Scientist: The target is a SagB/ThcOx family dehydrogenase from Halobacteriaceae, possibly just one domain of it.

Target: MELGDVSQLLWAAQGETDADGHRAAPSAGATYPLEVFCLVARDGVPELDAGIYRYRPASHSLVQVGSEPVQTELRAASYDQAWVEEAPVALLIAGVEERTAREYGARAGELYVPMEAGHVGENIHLQVESLGLATVSVGGFEDTAVADVMGFEDERPLAIYPIGQRAD

Starting nanobody: DVQLQESGGGLVQAGGSLRLSCAASGSVRSFLQMGWWRQAPGKEREFVARINMFGVTKLADSVKGRFTISIDSAENTLALQMNRLKPEDTAVYYCFAQDSNLYWGQGTQVTVSS

Predicted complex (target, then binder):
Amino acid sequence: MELGDVSQLLWAAQGETDADGHRAAPSAGATYPLEVFCLVARDGVPELDAGIYRYRPASHSLVQVGSEPVQTELRAASYDQAWVEEAPVALLIAGVEERTAREYGARAGELYVPMEAGHVGENIHLQVESLGLATVSVGGFEDTAVADVMGFEDERPLAIYPIGQRAD
Amino acid sequence: DVQLQESGGGLVQAGGSLRLSCAASGSVRSFLQMGWWRQAPGKEREFVARINMFGVTKLADSVKGRFTISIDSAENTLALQMNRLKPEDTAVYYCFAQDSNLYWGQGTQVTVSS
């Protein structure tokens, strides 16, 4: 999968759209509780080493946070869904509920953070279609196992989007 | 309901080739994966091959190098090209497709004579 495609997908998910730092996906009260991770398989993106990357919307950049690809472990944590391992790239959406909860209370964190993840997911699906790629929303996984694979302390995994070129 | 219909089975001599097709009532692009299982008389069904939505394939060890699986989106079909057939390949071949559910075809007979 080409780096240009990864760039467009990350922009659709959380790219900032103006000088005030607004993003393509909405966030309640501008608390932005979501983190987007790009998971690169071995040989998944020629320009990127395999591993775990965190997306930084403000600079439209990726920061490598893990040097080992985790696709095999994520498949195991996702009830053996083969497409999680077999895609060249996956986007993982995580939430830090406290960012919204401390501004608007616990109920807002619990309800709005998953809703915001849904908005990000819709933007990913739309961009995937426009690029002629394929994806599926993976919500069936063991939360603790995925968090362990990702090295999460405060983040909660919300969804995984394995992405690749469509079968002929 | 998704309906799957296999075709292309028949009788062939050992060393020969056959091409199986599986037509789907829905779009082949809508499935997470599609593939083939087979069942010889008196044996359990065994996995043959599958292809996922990214075009990534997996084949059983017994058919690697001889069989090729593919999707033809224009014809809306799944194909299994079977080369260098052996008598041991004799079976009923079943197409499957998977989304949130698992769907099966009715099967097509492949008979390889020595």

Where is the site?

Colleague: It spans the target's helical Trp83 and Glu86, a loop around Val136, and Pro162 through Asp168. Numbering is sequential along each chain, not an antibody scheme. All structures and outcomes are computed, with effects inferred by comparing predicted interfaces rather than by measurement.

Scientist: In the binder's CDR2, Phe54 rests against target Trp83, Ala87, Ala134, Pro162, Ile163 and Gly164. Does p.Phe54Asn improve predicted binding?

Colleague: It appears not; binding worsens sharply, with no reliable pose. A small polar amide probably cannot fill this largely nonpolar pocket.

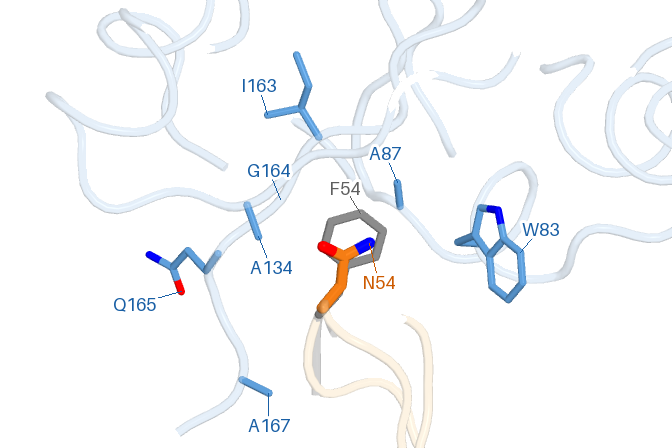
The p.Phe54Asn replacement overlaid on the earlier pose near target Trp83 and Ile163, with the old side chain gray, the new orange and target residues blue. Only one of the repeated predictions is pictured each time, with dashes for its possible hydrogen bonds; some don't hold up in repeat predictions, and the text doesn't count them.

Scientist: Leu32 in CDR1 touches target Trp83 and Val136. How does p.Leu32Val stack up?

Colleague: Ahead in predicted binding, making it the working design. Valine keeps both contacts, although binder Met53 and Phe54 lose theirs with Trp83. The shorter side chain may fit more comfortably, but the contacts don't explain the gain.

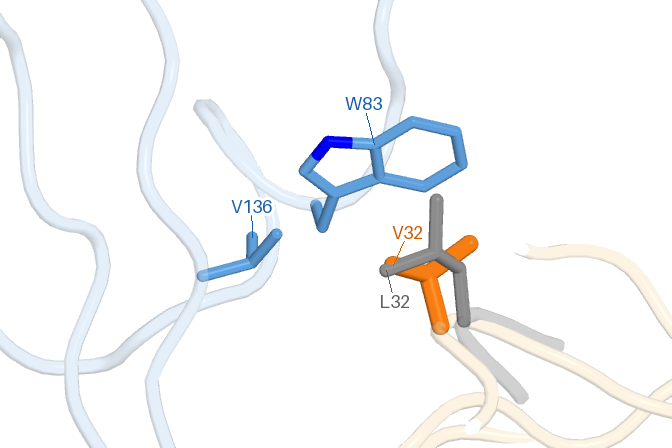
The p.Leu32Val replacement beside target Trp83 and Val136.

Scientist: Asn52 in CDR2 hydrogen-bonds to target Glu86. Tell me if p.Asn52Arg compromises binding.

Colleague: It doesn't; predicted binding strengthens, and this replacement carries forward too. Arginine touches target Ala82 and forms a salt bridge with Glu86, while binder Arg50 loses its own. Binder Met53 and Phe54 regain Trp83, and Ile51 meets target Ala167. The new pairing and packing probably outweigh the nearby positive charge of target Arg75.

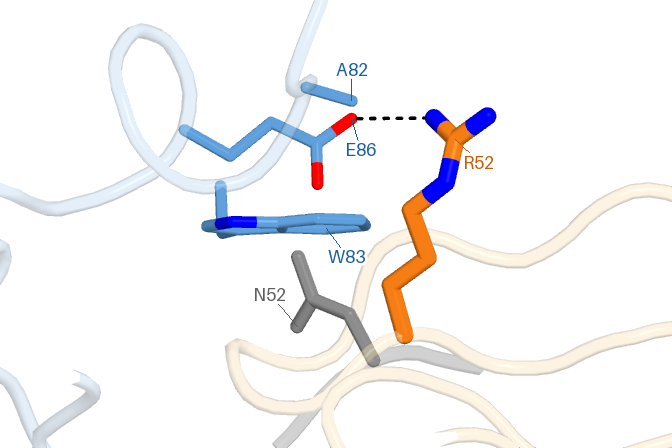
The p.Asn52Arg replacement with target Ala82, Trp83 and Glu86.

Scientist: Binder Phe54 has its original pocket contacts again. Up, down, or flat after p.Phe54Tyr?

Colleague: Far down in predicted binding, with no dependable placement. The ring remains, so the pocket may lack room or a partner for the added hydroxyl.

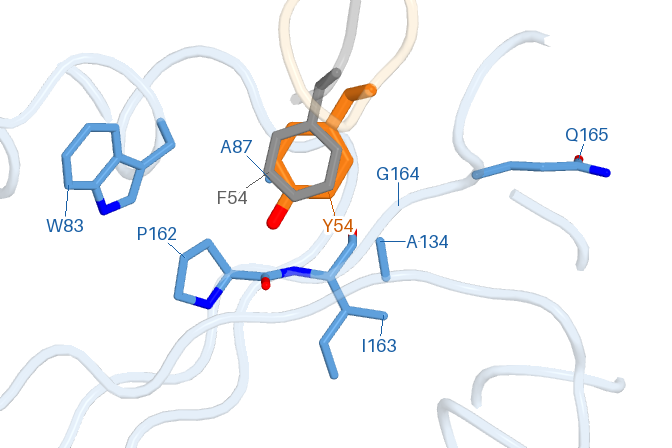
The p.Phe54Tyr replacement near target Trp83, Ala87 and Pro162.

Scientist: Arg29 in CDR1 lies against target Arg166, bonds to it through its own backbone, and hydrogen-bonds to target Leu133's backbone. Does p.Arg29Gln help?

Colleague: It appears not; modelled binding worsens. Glutamine keeps the Arg166 contacts but loses the Leu133 bond, perhaps because it is shorter.

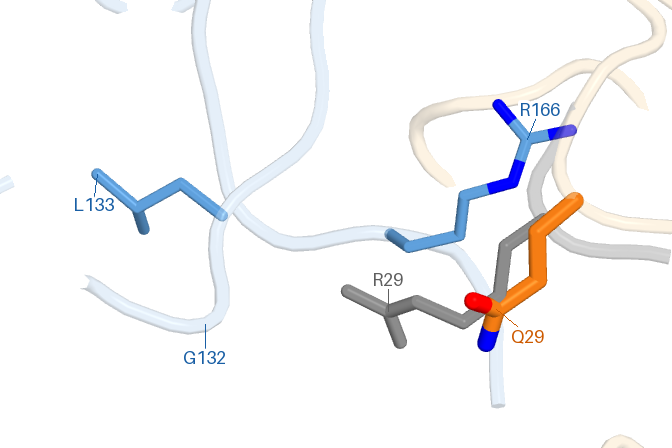
The p.Arg29Gln replacement with target Leu133 and Arg166.

Scientist: How does p.Phe54Met, replacing the binder's pocket ring beside target Trp83, compare with the working design?

Colleague: Far behind in the prediction, with its position uncertain. Methionine is nonpolar, but its flexible chain probably cannot reproduce a flat ring's packing.

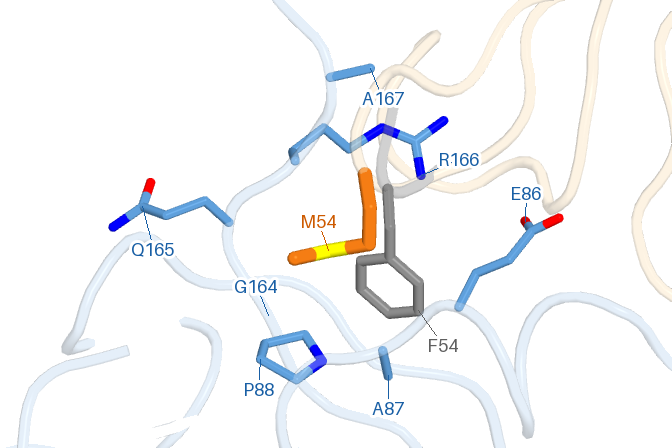
The p.Phe54Met replacement overlaid on the earlier pose near target Ala87 and Gly164.

Scientist: Binder Val28 and Arg29 make backbone hydrogen bonds to target Arg166, Phe54 fills the pocket, and Gly55 grazes target Ala167. Tell me if p.Val28Asp + p.Arg29Tyr + p.Phe54Asn + p.Gly55Met compromises binding.

Colleague: Yes, predicted binding suffers greatly, and no convincing complex emerges. Asn54 was damaging alone and could suffice here, but the individual effects cannot be separated.

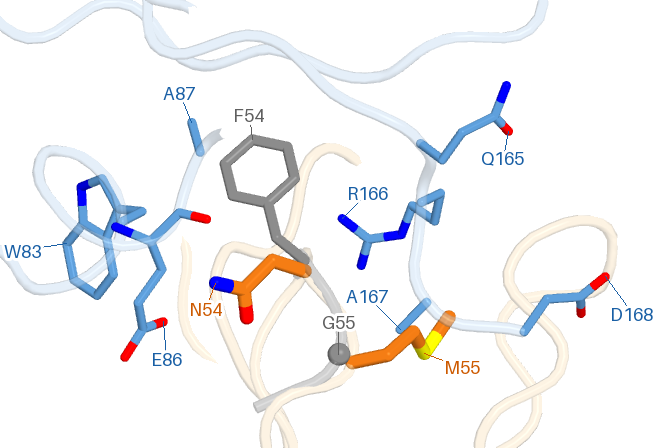
The p.Phe54Asn + p.Gly55Met replacements overlaid on the earlier pose near target Trp83 and Ala167.

Scientist: Binder Arg29 still contacts target Leu133 and Arg166. Which way does p.Arg29Phe move binding?

Colleague: Steeply down, by prediction, leaving the pose unresolved. Phenylalanine cannot make the side-chain hydrogen bond, and its rigid bulk may fit worse than glutamine did.

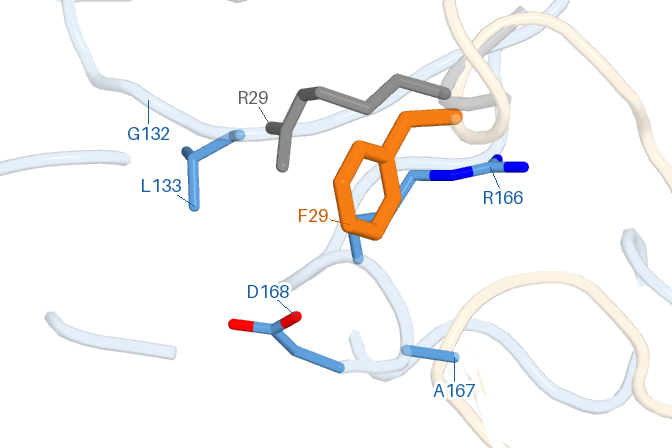
The p.Arg29Phe replacement overlaid on the earlier pose near target Leu133 and Arg166.

Scientist: Binder Met53 touches target Trp83 and Ala134 through Val136, and bonds backbone to backbone with Ala167. Binder Arg29, Arg52 and Gly55 meet target Arg166, Glu86 and Ala167, respectively. Is p.Arg29Phe + p.Arg52Lys + p.Met53Glu + p.Gly55Arg an improvement?

Colleague: It appears not; computed binding is much worse, without a credible pose. Phe29 was already harmful, and burying glutamate's charge could add a cost, though this round doesn't isolate that.

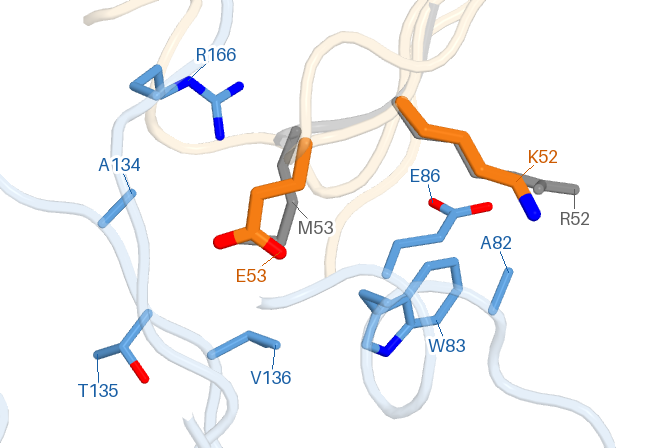
The p.Arg52Lys + p.Met53Glu replacements overlaid on the earlier pose near target Trp83, Glu86 and Val136.

Scientist: Binder Phe31, like Arg29, bonds through its backbone to target Arg166. Arg50 now has no stable contact, and Gln98 in CDR3 brushes target Trp83. How does p.Arg29Gln + p.Phe31Leu + p.Arg50Tyr + p.Gln98Glu stack up?

Colleague: Ahead in predicted binding, so all four join the working design. Gln29 and Leu31 keep the backbone bonds, though the Leu133 bond goes. Tyr50 has no lasting contact, and Glu98 still only brushes Trp83. Binder Phe54 gains target Glu86, framework Ile71 meets target Ala167, and framework Asp72 nears the like-charged target Asp168. The binder may settle differently, but no single replacement earns the credit, especially as Gln29 alone was unfavorable.

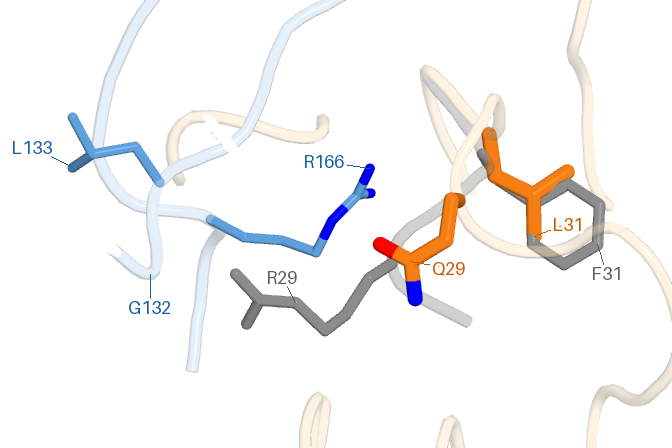
The p.Arg29Gln + p.Phe31Leu replacements with target Leu133 and Arg166.

Scientist: Lys58 in CDR2 makes no consistent target contact. Tell me if p.Lys58Gln compromises binding.

Colleague: No, predicted binding is about the same, and the working design keeps lysine. Glutamine also stays clear of the target, which probably explains the indifference.

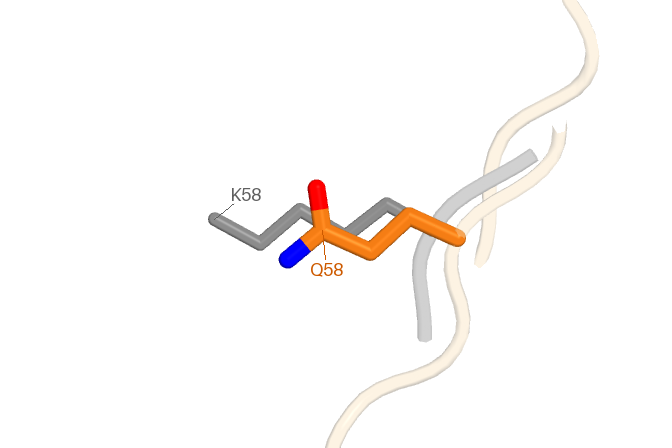
The p.Lys58Gln replacement, with no target residue close enough to draw.

Scientist: Binder Gln29 bonds to target Arg166, and Ser30 skims Val136 and Arg166. Binder Gly55 grazes target Ala167, and Val56 leans on Glu86. Up, down, or flat after p.Gln29Trp + p.Ser30Ile + p.Gly55Val + p.Val56Arg?

Colleague: Far down in modelled binding, with no trustworthy arrangement. Every replacement adds bulk, so crowding is plausible, but none can be singled out.

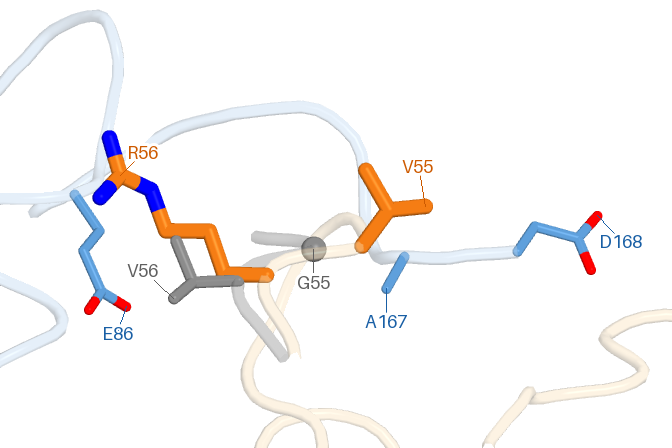
The p.Gly55Val + p.Val56Arg replacements overlaid on the earlier pose near target Glu86 and Ala167.

Scientist: Does p.Gly55Leu alone, at the binder's light contact with target Ala167, improve things?

Colleague: It appears not; predicted binding falls steeply and the pose becomes uncertain. The loop may need glycine's small size or unusual backbone angles, consistent with the combined rounds that replaced it.

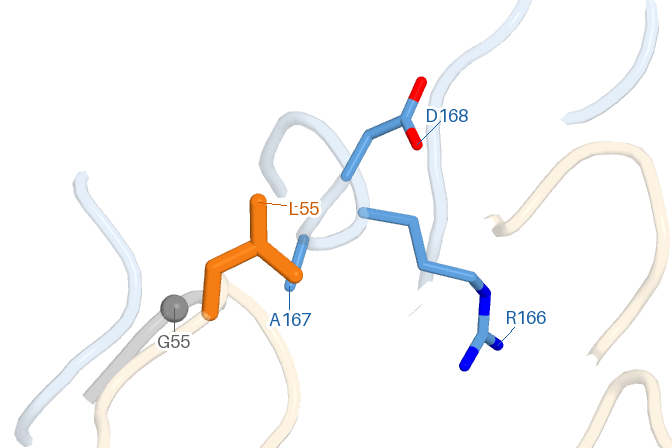
The p.Gly55Leu replacement overlaid on the earlier pose near target Arg166 and Ala167.

Scientist: Binder Leu31 hydrogen-bonds through its backbone to target Arg166. How does p.Leu31Val compare?

Colleague: Roughly level in the prediction, so leucine stays. Valine keeps that bond, which presumably depends little on the side chain.

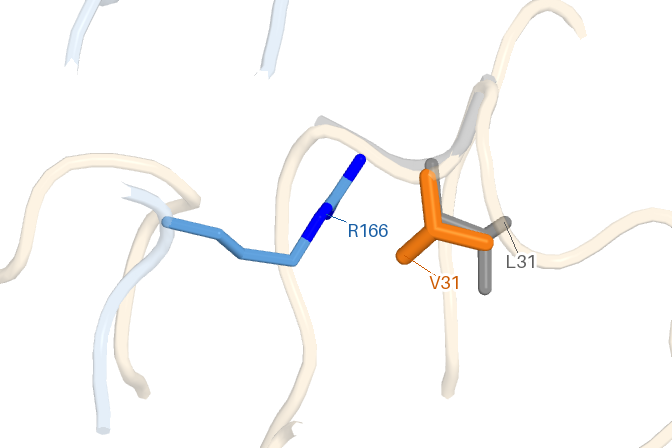
The p.Leu31Val replacement beside target Arg166.

Scientist: Binder Phe54 now touches target Glu86 as well as its pocket. Tell me if p.Phe54Tyr compromises binding in this setting.

Colleague: Yes, predicted binding is again badly compromised, with no settled pose. The intervening replacements apparently do nothing to accommodate the hydroxyl.

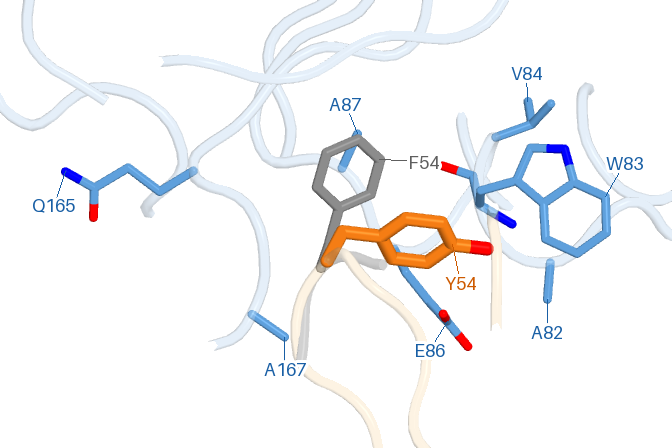
The p.Phe54Tyr replacement overlaid on the earlier pose near target Trp83, Glu86 and Ala87.

Scientist: And with those same pocket contacts at stake, is binding up, down, or flat after p.Phe54Leu?

Colleague: Far down, as computed, and the binder cannot be placed reliably. As with methionine, nonpolar character seems insufficient without the ring's shape.

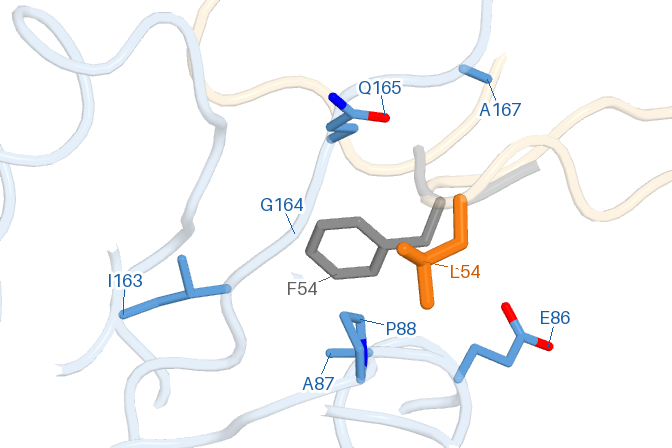
The p.Phe54Leu replacement overlaid on the earlier pose near target Ala87 and Ile163.

Scientist: Which design comes out best overall?

Colleague: The one carrying p.Arg29Gln + p.Phe31Leu + p.Leu32Val + p.Arg50Tyr + p.Asn52Arg + p.Gln98Glu. Its predicted binding is far better than the start's, with a confidently modelled interface.

Final sequence: DVQLQESGGGLVQAGGSLRLSCAASGSVQSLVQMGWWRQAPGKEREFVAYIRMFGVTKLADSVKGRFTISIDSAENTLALQMNRLKPEDTAVYYCFAEDSNLYWGQGTQVTVSS

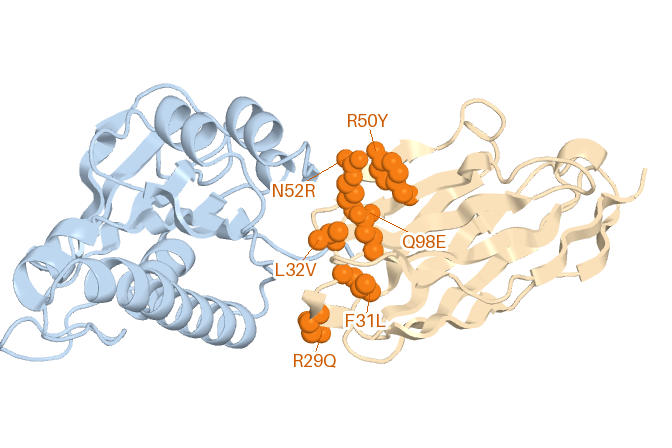
The final complex, with the target pale blue, the binder pale orange and side chains differing from the start as orange spheres.

Scientist: So what does this target want from a binder?

Colleague: The predictions favor an interface centered on CDR2: phenylalanine at 54 in the nonpolar pocket, arginine at 52 paired with target Glu86, and glycine at 55. Binder Met53 supplies packing and a backbone bond to target Ala167, though it is never varied alone. In CDR1, they favor a compact valine at 32 against target Trp83 and Val136, with backbone bonds from 29 and 31 to target Arg166. Binder position 31 accepts leucine or valine, and 58 lysine or glutamine. Glutamine at 29 is favored only alongside its companion replacements. The predictions argue against aromatic bulk at 29, a side chain at 55, and every tested substitute for Phe54, even tyrosine.